Scientist: The target is a reverse transcriptase zinc-binding domain-containing protein from Triticum.

Target sequence: MIRKHWSLLTEHQDCDICPASESASHIVLRCFPASVIWATFHMNDLASSSTDIVHFMHRAQQAWINSRGVHILFAAAAVTLWHARNDRIFNNKRWPPSYLRREVHDEVSQARQKASTMKHRRQEQESARREKLRQAFLKKRLDKLMAEKQASSASDDQPNS

Starting minibinder: MDDDDDDDRRRRRGGSSRAARRLMRPMEKILEPLLRLLFELDENDDDDEDDDAFNAAFYIFVIFFIIAMEIAR

Backbone model:
């Protein structure tokens, strides 16, 4: 009770887990939950030795063949750590290490699946739209030719009077 | 045995504090779509314009994440 009250008064400076300032870099690179995630991917030395997020990503890009994979992993890890932090502070719910690891993998899998589905759906919609436009153009052309044929026939059928 | 309520399938994001929901909502509306955008750009093969778009989206994600941390404290 009293600790929560004092934490609300000073939370803008201190992490809720350790005696360090809470910052974006602390939460995603240095705090214990972050170290669980980065150790799982063999990147904890890189994370702990980097000065900030940009420095970490720059070094990780140079170390990995798939630089996009590292960016995606970081984004998924950051979102997961953000939610875990909010659960600790606002819902009094702590995420154990195994749950943290599972949630990062789930976040990557879900986002990848949704992105693939949306891209495929968007490509199908665009292809269908182009086909509709093509059919409408062909129909207009056919209607024009039929009208010219009917006008020509009507002209031939005009009374000689 | 009577306090084992670890069924995380019913509550993936935790409790229902009104303050937590109000702080989480704006960030979920920004960070989650940006994450999905990063994955969508990643599925493109190697178009140079897509690389620039991917890097821009990632940098924007980092900026909004830093802002979210400042707002949440």
């Amino acid at each position: 009770m009293i600790r929560k009250h004092w934490s609300l008064l000073t939370e803008h400076q201190d992490c809720d887990i350790c005696p360090a300032s809470e910052s974006a870099s602390h939460i995603v690179l240095r705090c214990f939950p972050a170290s669980v995630i980065w150790a799982t991917f063999h990147m904890n030395d890189l994370a702990s030795s980097s000065t900030d997020i940009v420095h970490f990503m720059h070094r990780a890009q140079q170390a990995w063949i798939n630089s996009r994979g590292v960016h995606i992993l970081f984004a998924a890890a950051a979102v997961t750590l953000w939610h875990a932090r909010n659960d600790r502070i606002f819902n009094n719910k702590r995420w154990p290490p195994s749950y943290l690891r599972r949630e990062v993998h789930d976040e990557v899998s879900q986002a990848r699946q949704k992105a693939s589905t949306m891209k495929h759906r968007r490509q199908e919609q665009e292809s269908a739209r182009r086909e509709k436009l093509r059919q409408a153009f062909l129909k207009k052309r056919l209607d024009k030719l039929m009208a010219e044929k009917q006008a020509s026939s009507a002209s031939d059928d005009q009374p000689n009077s | 045995m009577d306090d084992d309520d670890d069924d995380d399938r019913r509550r993936r994001r935790g409790g229902s504090s009104r303050a937590a929901r109000r702080l989480m909502r704006p960030m979920e509306k920004i960070l989650e779509p940006l994450l999905r955008l990063l994955f969508e750009l990643d599925e493109n093969d190697d178009d140079d314009e897509d690389d620039d778009a991917f890097n821009a989206a990632f940098y924007i994600f980092v900026i909004f994440f830093i802002i979210a941390m400042e707002i949440a404290r």

Every structure and binding effect here is predicted, not measured.

Does Leu23Ile/Leu35Val/Phe39Leu/Asp42Leu make this a better binder?

Colleague: No, it is predicted to be worse. Originally, along the binder's first helix, Leu23 meets target Phe90, Leu35 and Phe39 lie around target Ala111, and Asp42 touches target Arg68 and Ile72. The variant has no reliable docked position, so its contacts cannot identify a culprit. The starting design remains the current lead.

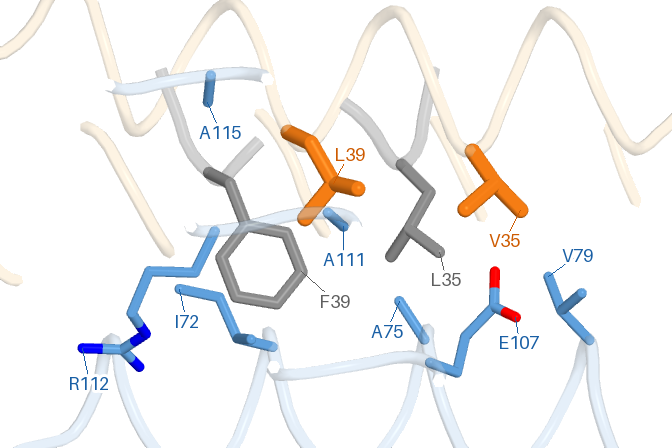
Phe39Leu and Leu35Val, overlaid on the earlier pose near target Ile72, Ala75 and Ala111, with old side chains gray, new ones orange and target residues blue. The close-ups each come from a single predicted structure, whose polar contacts are dashed; some don't hold up in repeat predictions, and the text doesn't count them.

Scientist: Which better describes Met24Arg/Arg36His/Asp50Asn/Met69Phe: stronger than the current lead, or weaker?

Colleague: Stronger, by prediction, and it becomes the current lead. His36 removes a positive charge beside target Lys114, plausibly easing repulsion, and also touches target Ala111. In the second helix, Asn50 adds a hydrogen bond to target Arg68, while Phe69 keeps methionine's contacts with target Glu22, Ala24 and Ile27, trading Trp82 for Ser23. Arg24 gives up contact with target Asn86. No replacement can take the credit alone.

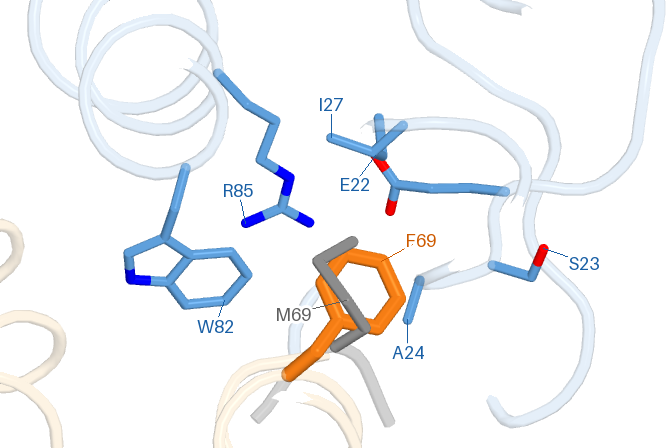
Met69Phe beside target Glu22, Ser23, Ala24, Ile27 and Trp82.

Scientist: After Glu40Phe/Ile66Glu, does it bind more or less avidly?

Colleague: Less avidly, the predictions suggest, so neither is kept. Binder Glu40 forms a salt bridge with target Arg122, which phenylalanine cannot do, and the ring finds no lasting partner. Position 66 moves from target Ile53 to Ala24, and binder Asn50 loses a hydrogen bond to target Arg68. The missing salt bridge is a plausible cause, but it isn't tested alone.

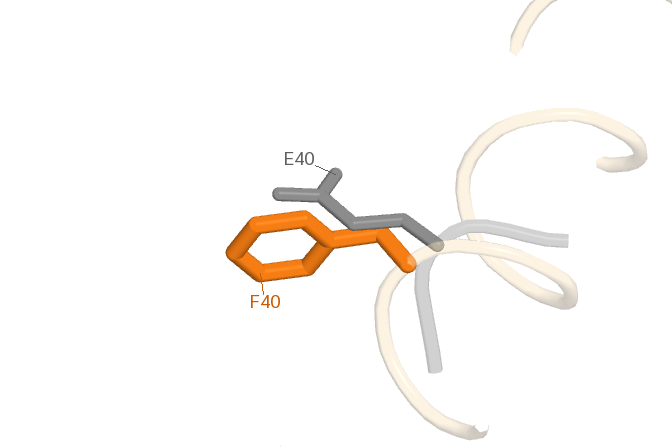
Glu40Phe, with the old binder overlaid on the new pose and no target residue near enough to draw.

Scientist: Does Phe65Ile/Ile66Glu reduce how well the binder holds the target?

Colleague: No, the modelled hold becomes firmer, and this is now the current lead. In the second helix, Phe65 spans target Ala24, Val28, Ala78 and Trp82, whereas isoleucine touches only Ala78. Glu66 again trades target Ile53 for Ala24. The binder shifts: its Leu35 reaches target Val79, and its Phe69 leaves target Glu22 and Ser23 for Val28 and Arg85. Removing the ring at 65 may allow a better seating, though the replacements aren't separated.

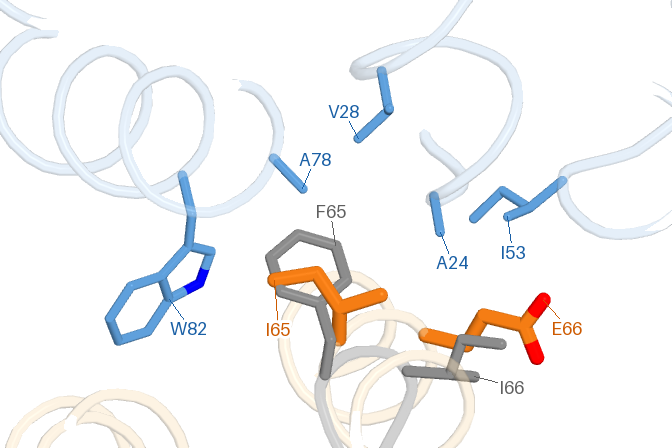
Phe65Ile/Ile66Glu among target Ala24, Val28, Ile53, Ala78 and Trp82.

Scientist: Would Phe39Ala make the binder better?

Colleague: Probably, yes, on the predictions, and it is carried forward. Phenylalanine touches target Ile72, Val108, Ala111 and Arg112, while alanine keeps only Ala111. Nearby, binder Leu35 exchanges target Val79 and Glu107 for Ala76 and Ala111, and binder Phe61 gains target Phe74. I infer that the ring is too bulky here, and that a methyl group lets the helices settle together.

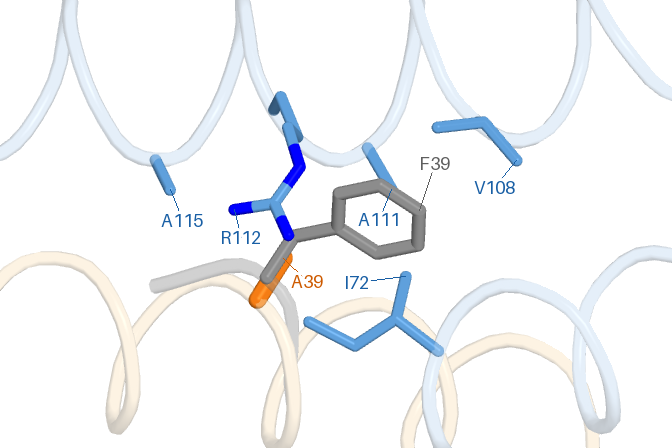
Phe39Ala facing target Ile72, Val108, Ala111 and Arg112.

Scientist: Does Asp52Glu/Ala72Met make it a better binder?

Colleague: No, it is predicted to be about the same, so the current lead stays. Binder position 52 has no stable partner with either acid. At the end of the second helix, Met72 touches target Phe90 in place of alanine's Trp82 and keeps the backbone hydrogen bond to target Arg85. Swapping one aromatic neighbour for another may be an even trade.

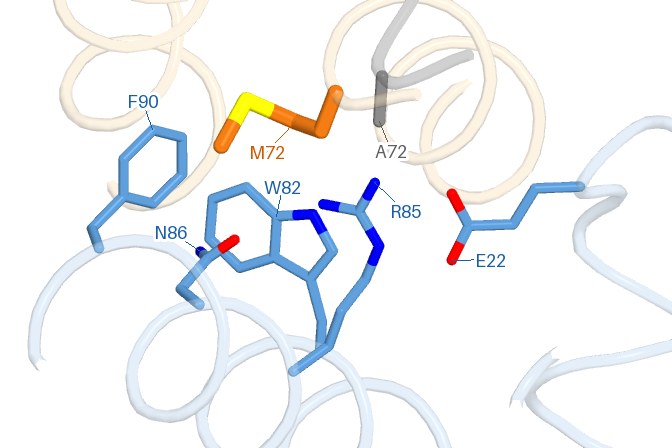
Ala72Met near target Trp82, Arg85 and Phe90.

Scientist: Is the Arg9Glu/Arg11Ile variant stronger or weaker than the current lead?

Colleague: Neither; its computed binding is roughly equivalent, and it isn't adopted. Both positions lie in the loop before the binder's first helix and make no sustained target contact, before or after. That probably explains why even a charge reversal goes unnoticed.

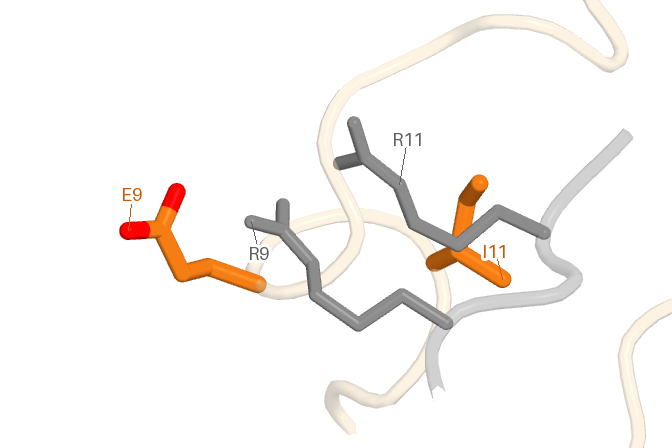
Arg9Glu/Arg11Ile, with no target residue close enough to show.

Scientist: After Asp51Gln/Phe54Asp/Phe58Leu/Ala72Glu, is binding more or less avid?

Colleague: Far less avid, as modelled, and the candidate is dropped. In the current lead, Asp51 pairs with target Arg68, Phe54 rests against target Arg68, His71 and Ile72, Phe58 against target Met57, His71 and Phe74, and Ala72 against target Trp82. The variant cannot be placed with confidence. Removing both rings and putting acids at nonpolar contacts is probably costly, but the blame can't be divided.

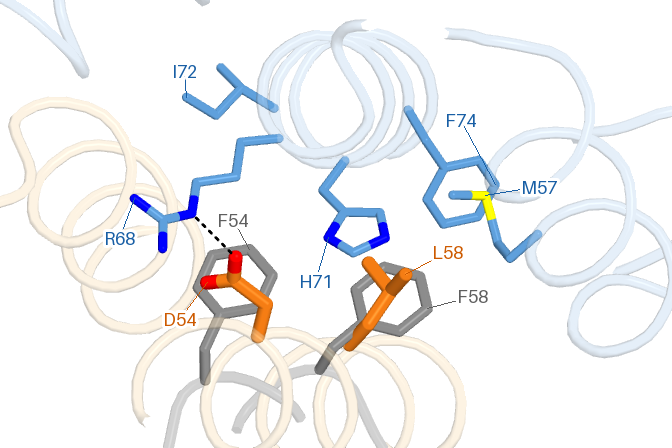
Phe54Asp and Phe58Leu beside target Met57, Arg68, His71, Ile72 and Phe74.

Scientist: Does Glu40Tyr/Tyr59Asp loosen the hold?

Colleague: No, the predicted hold is essentially unaffected, and we keep the current lead. Tyr40 replaces the salt bridge to target Arg122 with a hydrogen bond and leans against target Met118 and Lys119. Binder position 59 stays out of steady contact, and binder Phe61 loses target Phe74. Tyrosine's hydroxyl may preserve a link that phenylalanine at 40 cannot offer.

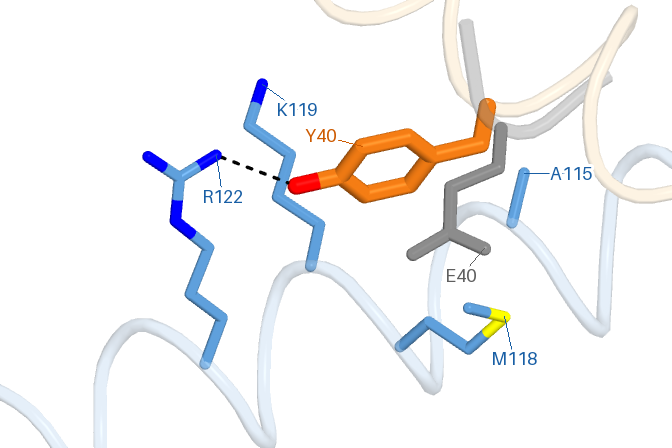
Glu40Tyr near target Met118, Lys119 and Arg122.

Scientist: Would Ala39Leu improve the binder?

Colleague: Probably not; it is predicted to be much worse, so alanine stays. Leucine adds target Ile72 and Arg112 to alanine's contact with Ala111, and binder Leu35 regains target Glu107. That resembles the arrangement with Phe39. Both larger residues do worse than alanine, suggesting that bulk here props the helices apart, despite the extra contacts.

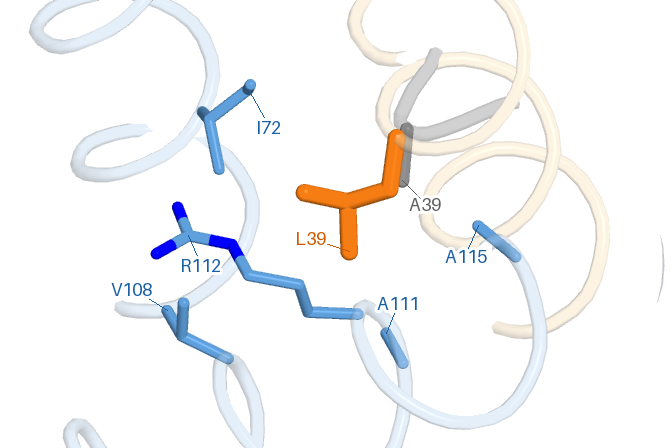
Ala39Leu facing target Ile72, Ala111 and Arg112.

Scientist: Does Met27Trp/Leu38Gln/Asp42Trp/Glu43Gln make a better binder?

Colleague: No, a far worse one by prediction, and it is set aside. In the current lead's first helix, Met27 touches target Trp82, Leu38 grazes target Ile72 and Ala75, Asp42 forms a salt bridge with target Arg112, and Glu43 lies along target Ala115, Ser116 and Lys119. No dependable pose emerges for the variant. Crowding by tryptophan and loss of acids near basic residues are both possible causes.

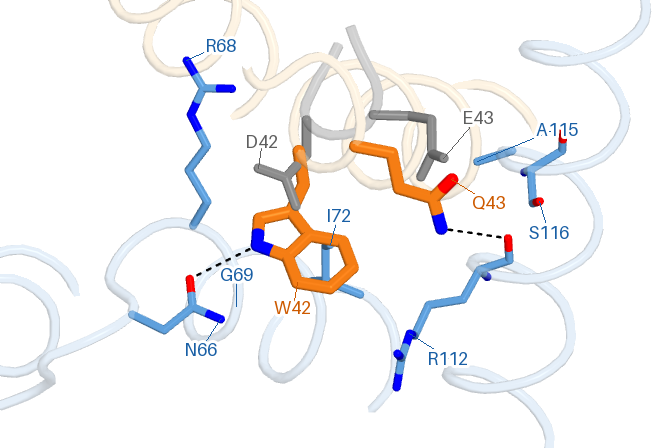
Asp42Trp and Glu43Gln near target Arg68, Ile72, Arg112, Ala115 and Ser116.

Scientist: Which describes Phe54Val, a stronger binder or a weaker one?

Colleague: A much weaker one, the predictions say, so Phe54 stays. Valine still touches target Arg68 and His71 but misses Ile72. Binder Leu41 and Asn50 also lose hydrogen bonds to target Arg68. New contacts, from binder Tyr59 to target Val54 and binder Arg73 to target Gln13, don't compensate. The ring seems both to fill this site and to support the bonding around that arginine.

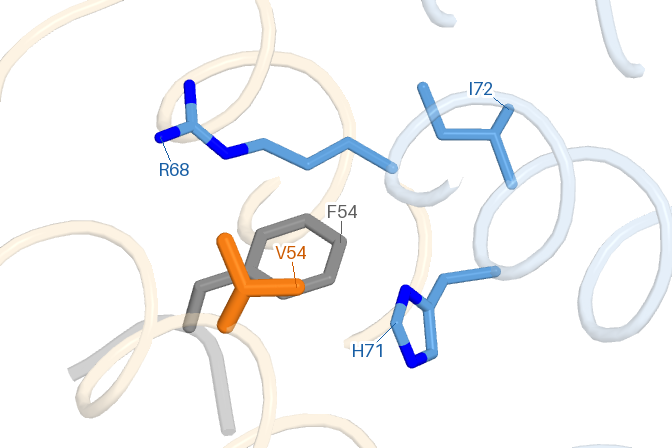
Phe54Val against target Arg68, His71 and Ile72.

Scientist: After Met27Val/His36Gln/Asn50His/Phe58Tyr, does it bind more or less avidly?

Colleague: Far less avidly in the prediction, leaving the current lead in place. Val27 still meets target Trp82, Gln36 hydrogen-bonds to the backbone of target Ala111, and Tyr58 keeps phenylalanine's neighbours. But His50 only brushes target Arg68, losing asparagine's hydrogen bonds. Binder Asp45 loses its salt bridge to that arginine, although binder Asp42 gains one, and binder Glu40 loses target Arg122. Disrupted polar pairing may explain the drop, though no replacement is isolated.

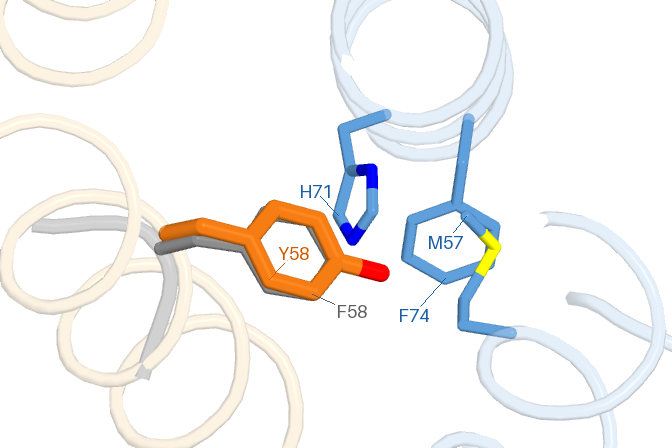
Phe58Tyr beside target Met57, His71 and Phe74.

Scientist: Does Ala20Gly/Met27Phe/Glu40Tyr/Ile65Leu reduce the hold?

Colleague: No, the computed hold hardly changes, and nothing is carried forward. Gly20 retains little of alanine's contact with target Phe90, and Phe27 loses methionine's contact with target Trp82. Meanwhile, Tyr40 again hydrogen-bonds to target Arg122, and Leu65 reaches target Ala24 and Phe74 as well as Ala78. Gains and losses may cancel, or these particular contacts may matter little.

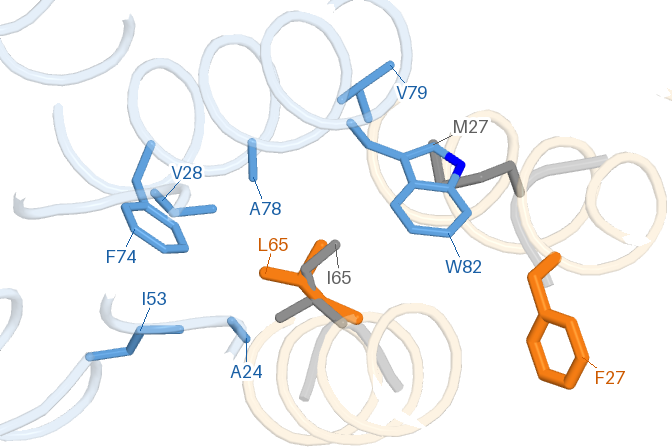
Ile65Leu and Met27Phe near target Ala24, Phe74, Ala78 and Trp82.

Scientist: Would Met27Leu/Phe54Val make the binder better?

Colleague: Probably not; it is predicted to be far worse and isn't kept. Leu27 preserves the contact with target Trp82, but Val54 now touches only target His71. Binder Asp45 loses its salt bridge to target Arg68, and binder Asn50 loses a hydrogen bond there. Since Phe54Val alone does similar damage, it is the likely cause.

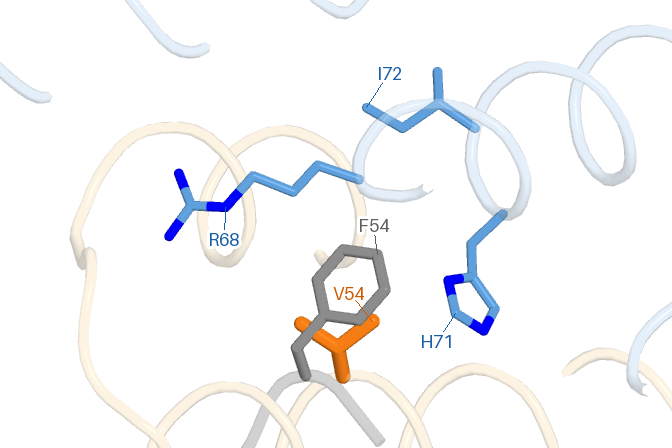
Phe54Val near target Arg68, His71 and Ile72.

Scientist: Does Ala72Met on its own make a better binder?

Colleague: No, it is predicted to be little different, so Ala72 remains. This time methionine keeps target Trp82 and adds Phe90, with the backbone hydrogen bond to target Arg85 intact. That bond needs no particular side chain, and the added contact brings no evident benefit.

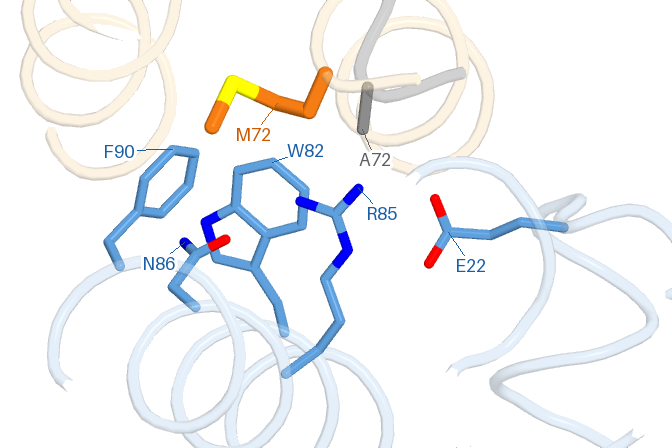
Ala72Met alongside target Trp82, Arg85 and Phe90.

Scientist: Is Ala19Met/Ala20Met/Leu38Met/Asp42Gln stronger or weaker than the current lead?

Colleague: Much weaker, as modelled, so it is discarded. Binder position 19 stays unengaged, Met20 leaves target Phe90 and just skims Asn91, and Met38 sits more fully against target His71, Ile72 and Ala75. Gln42 has only a hydrogen bond to target Arg112, where aspartate has a salt bridge. Binder Glu43 loses target Ser116 and Lys119, and binder Asn50 loses a hydrogen bond to target Arg68. The missing charge or the added bulk could be responsible.

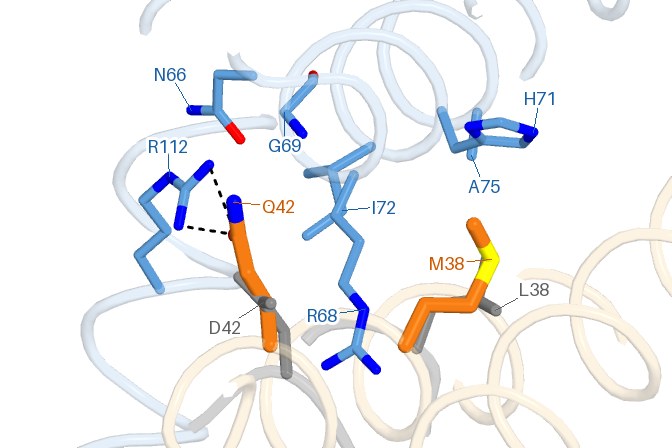
Asp42Gln and Leu38Met near target Arg68, His71, Ile72, Ala75 and Arg112.

Scientist: After Arg10Ala/Leu37Arg, does it bind more or less avidly?

Colleague: Apparently neither; predicted binding is about unchanged, and the current lead stands. Binder position 10 lies in the opening loop and 37 in the first helix. Neither engages the target consistently with the old or new residue, so there is probably little to gain or lose.

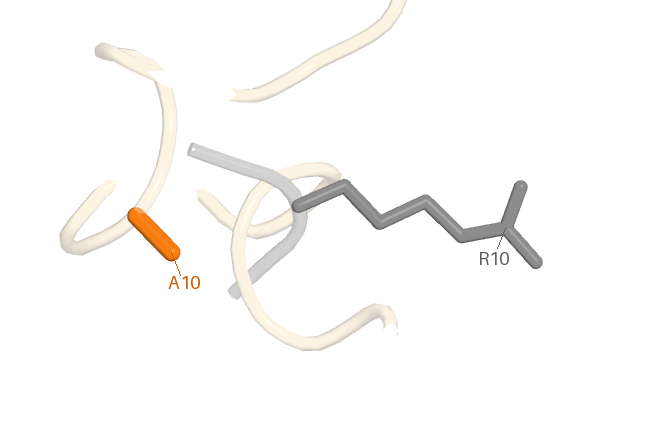
Arg10Ala, with the old binder overlaid on the new pose and no target residue within drawing range.

Scientist: Which design is best overall?

Colleague: The one carrying Met24Arg/Arg36His/Phe39Ala/Asp50Asn/Phe65Ile/Ile66Glu/Met69Phe. It is predicted to bind far better than the starting design, with a confidently modelled interface.

Its sequence: MDDDDDDDRRRRRGGSSRAARRLRRPMEKILEPLLHLLAELDENDDDDENDDAFNAAFYIFVIFIEIAFEIAR

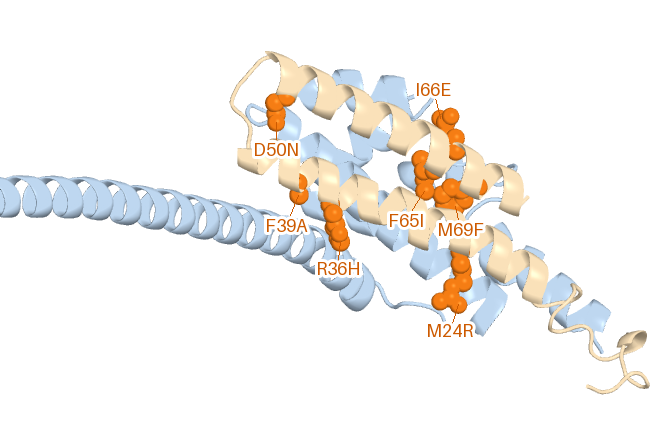
The final complex, with the target pale blue, the binder pale orange and side chains that differ from the start as orange spheres.

Scientist: So what does this target want from a binder?

Colleague: The predictions favor a nonpolar face with carefully sized side chains. The clearest preferences are a small residue at binder 39, opposite target Ala111, and a large ring at 54, against target Arg68, His71 and Ile72. Binder Leu35, Phe58, Phe61 and Phe69 extend that face, and isoleucine or leucine appears to suit 65, over target Ala78, though these choices aren't tested singly.

Around it, they favor partners for the target's basic residues: binder Asp45, Asn50 and Asp51 for target Arg68, binder Asp42 for target Arg112, and glutamate or tyrosine at 40 for target Arg122. A positive charge at binder 36, beside target Lys114, is probably unhelpful.

Avoid enlarging 39, shrinking 54 or disturbing the bonds around target Arg68. Replacements in the opening loop, or methionine at 72, offer little predicted gain, and additional contacts do not by themselves make a better design.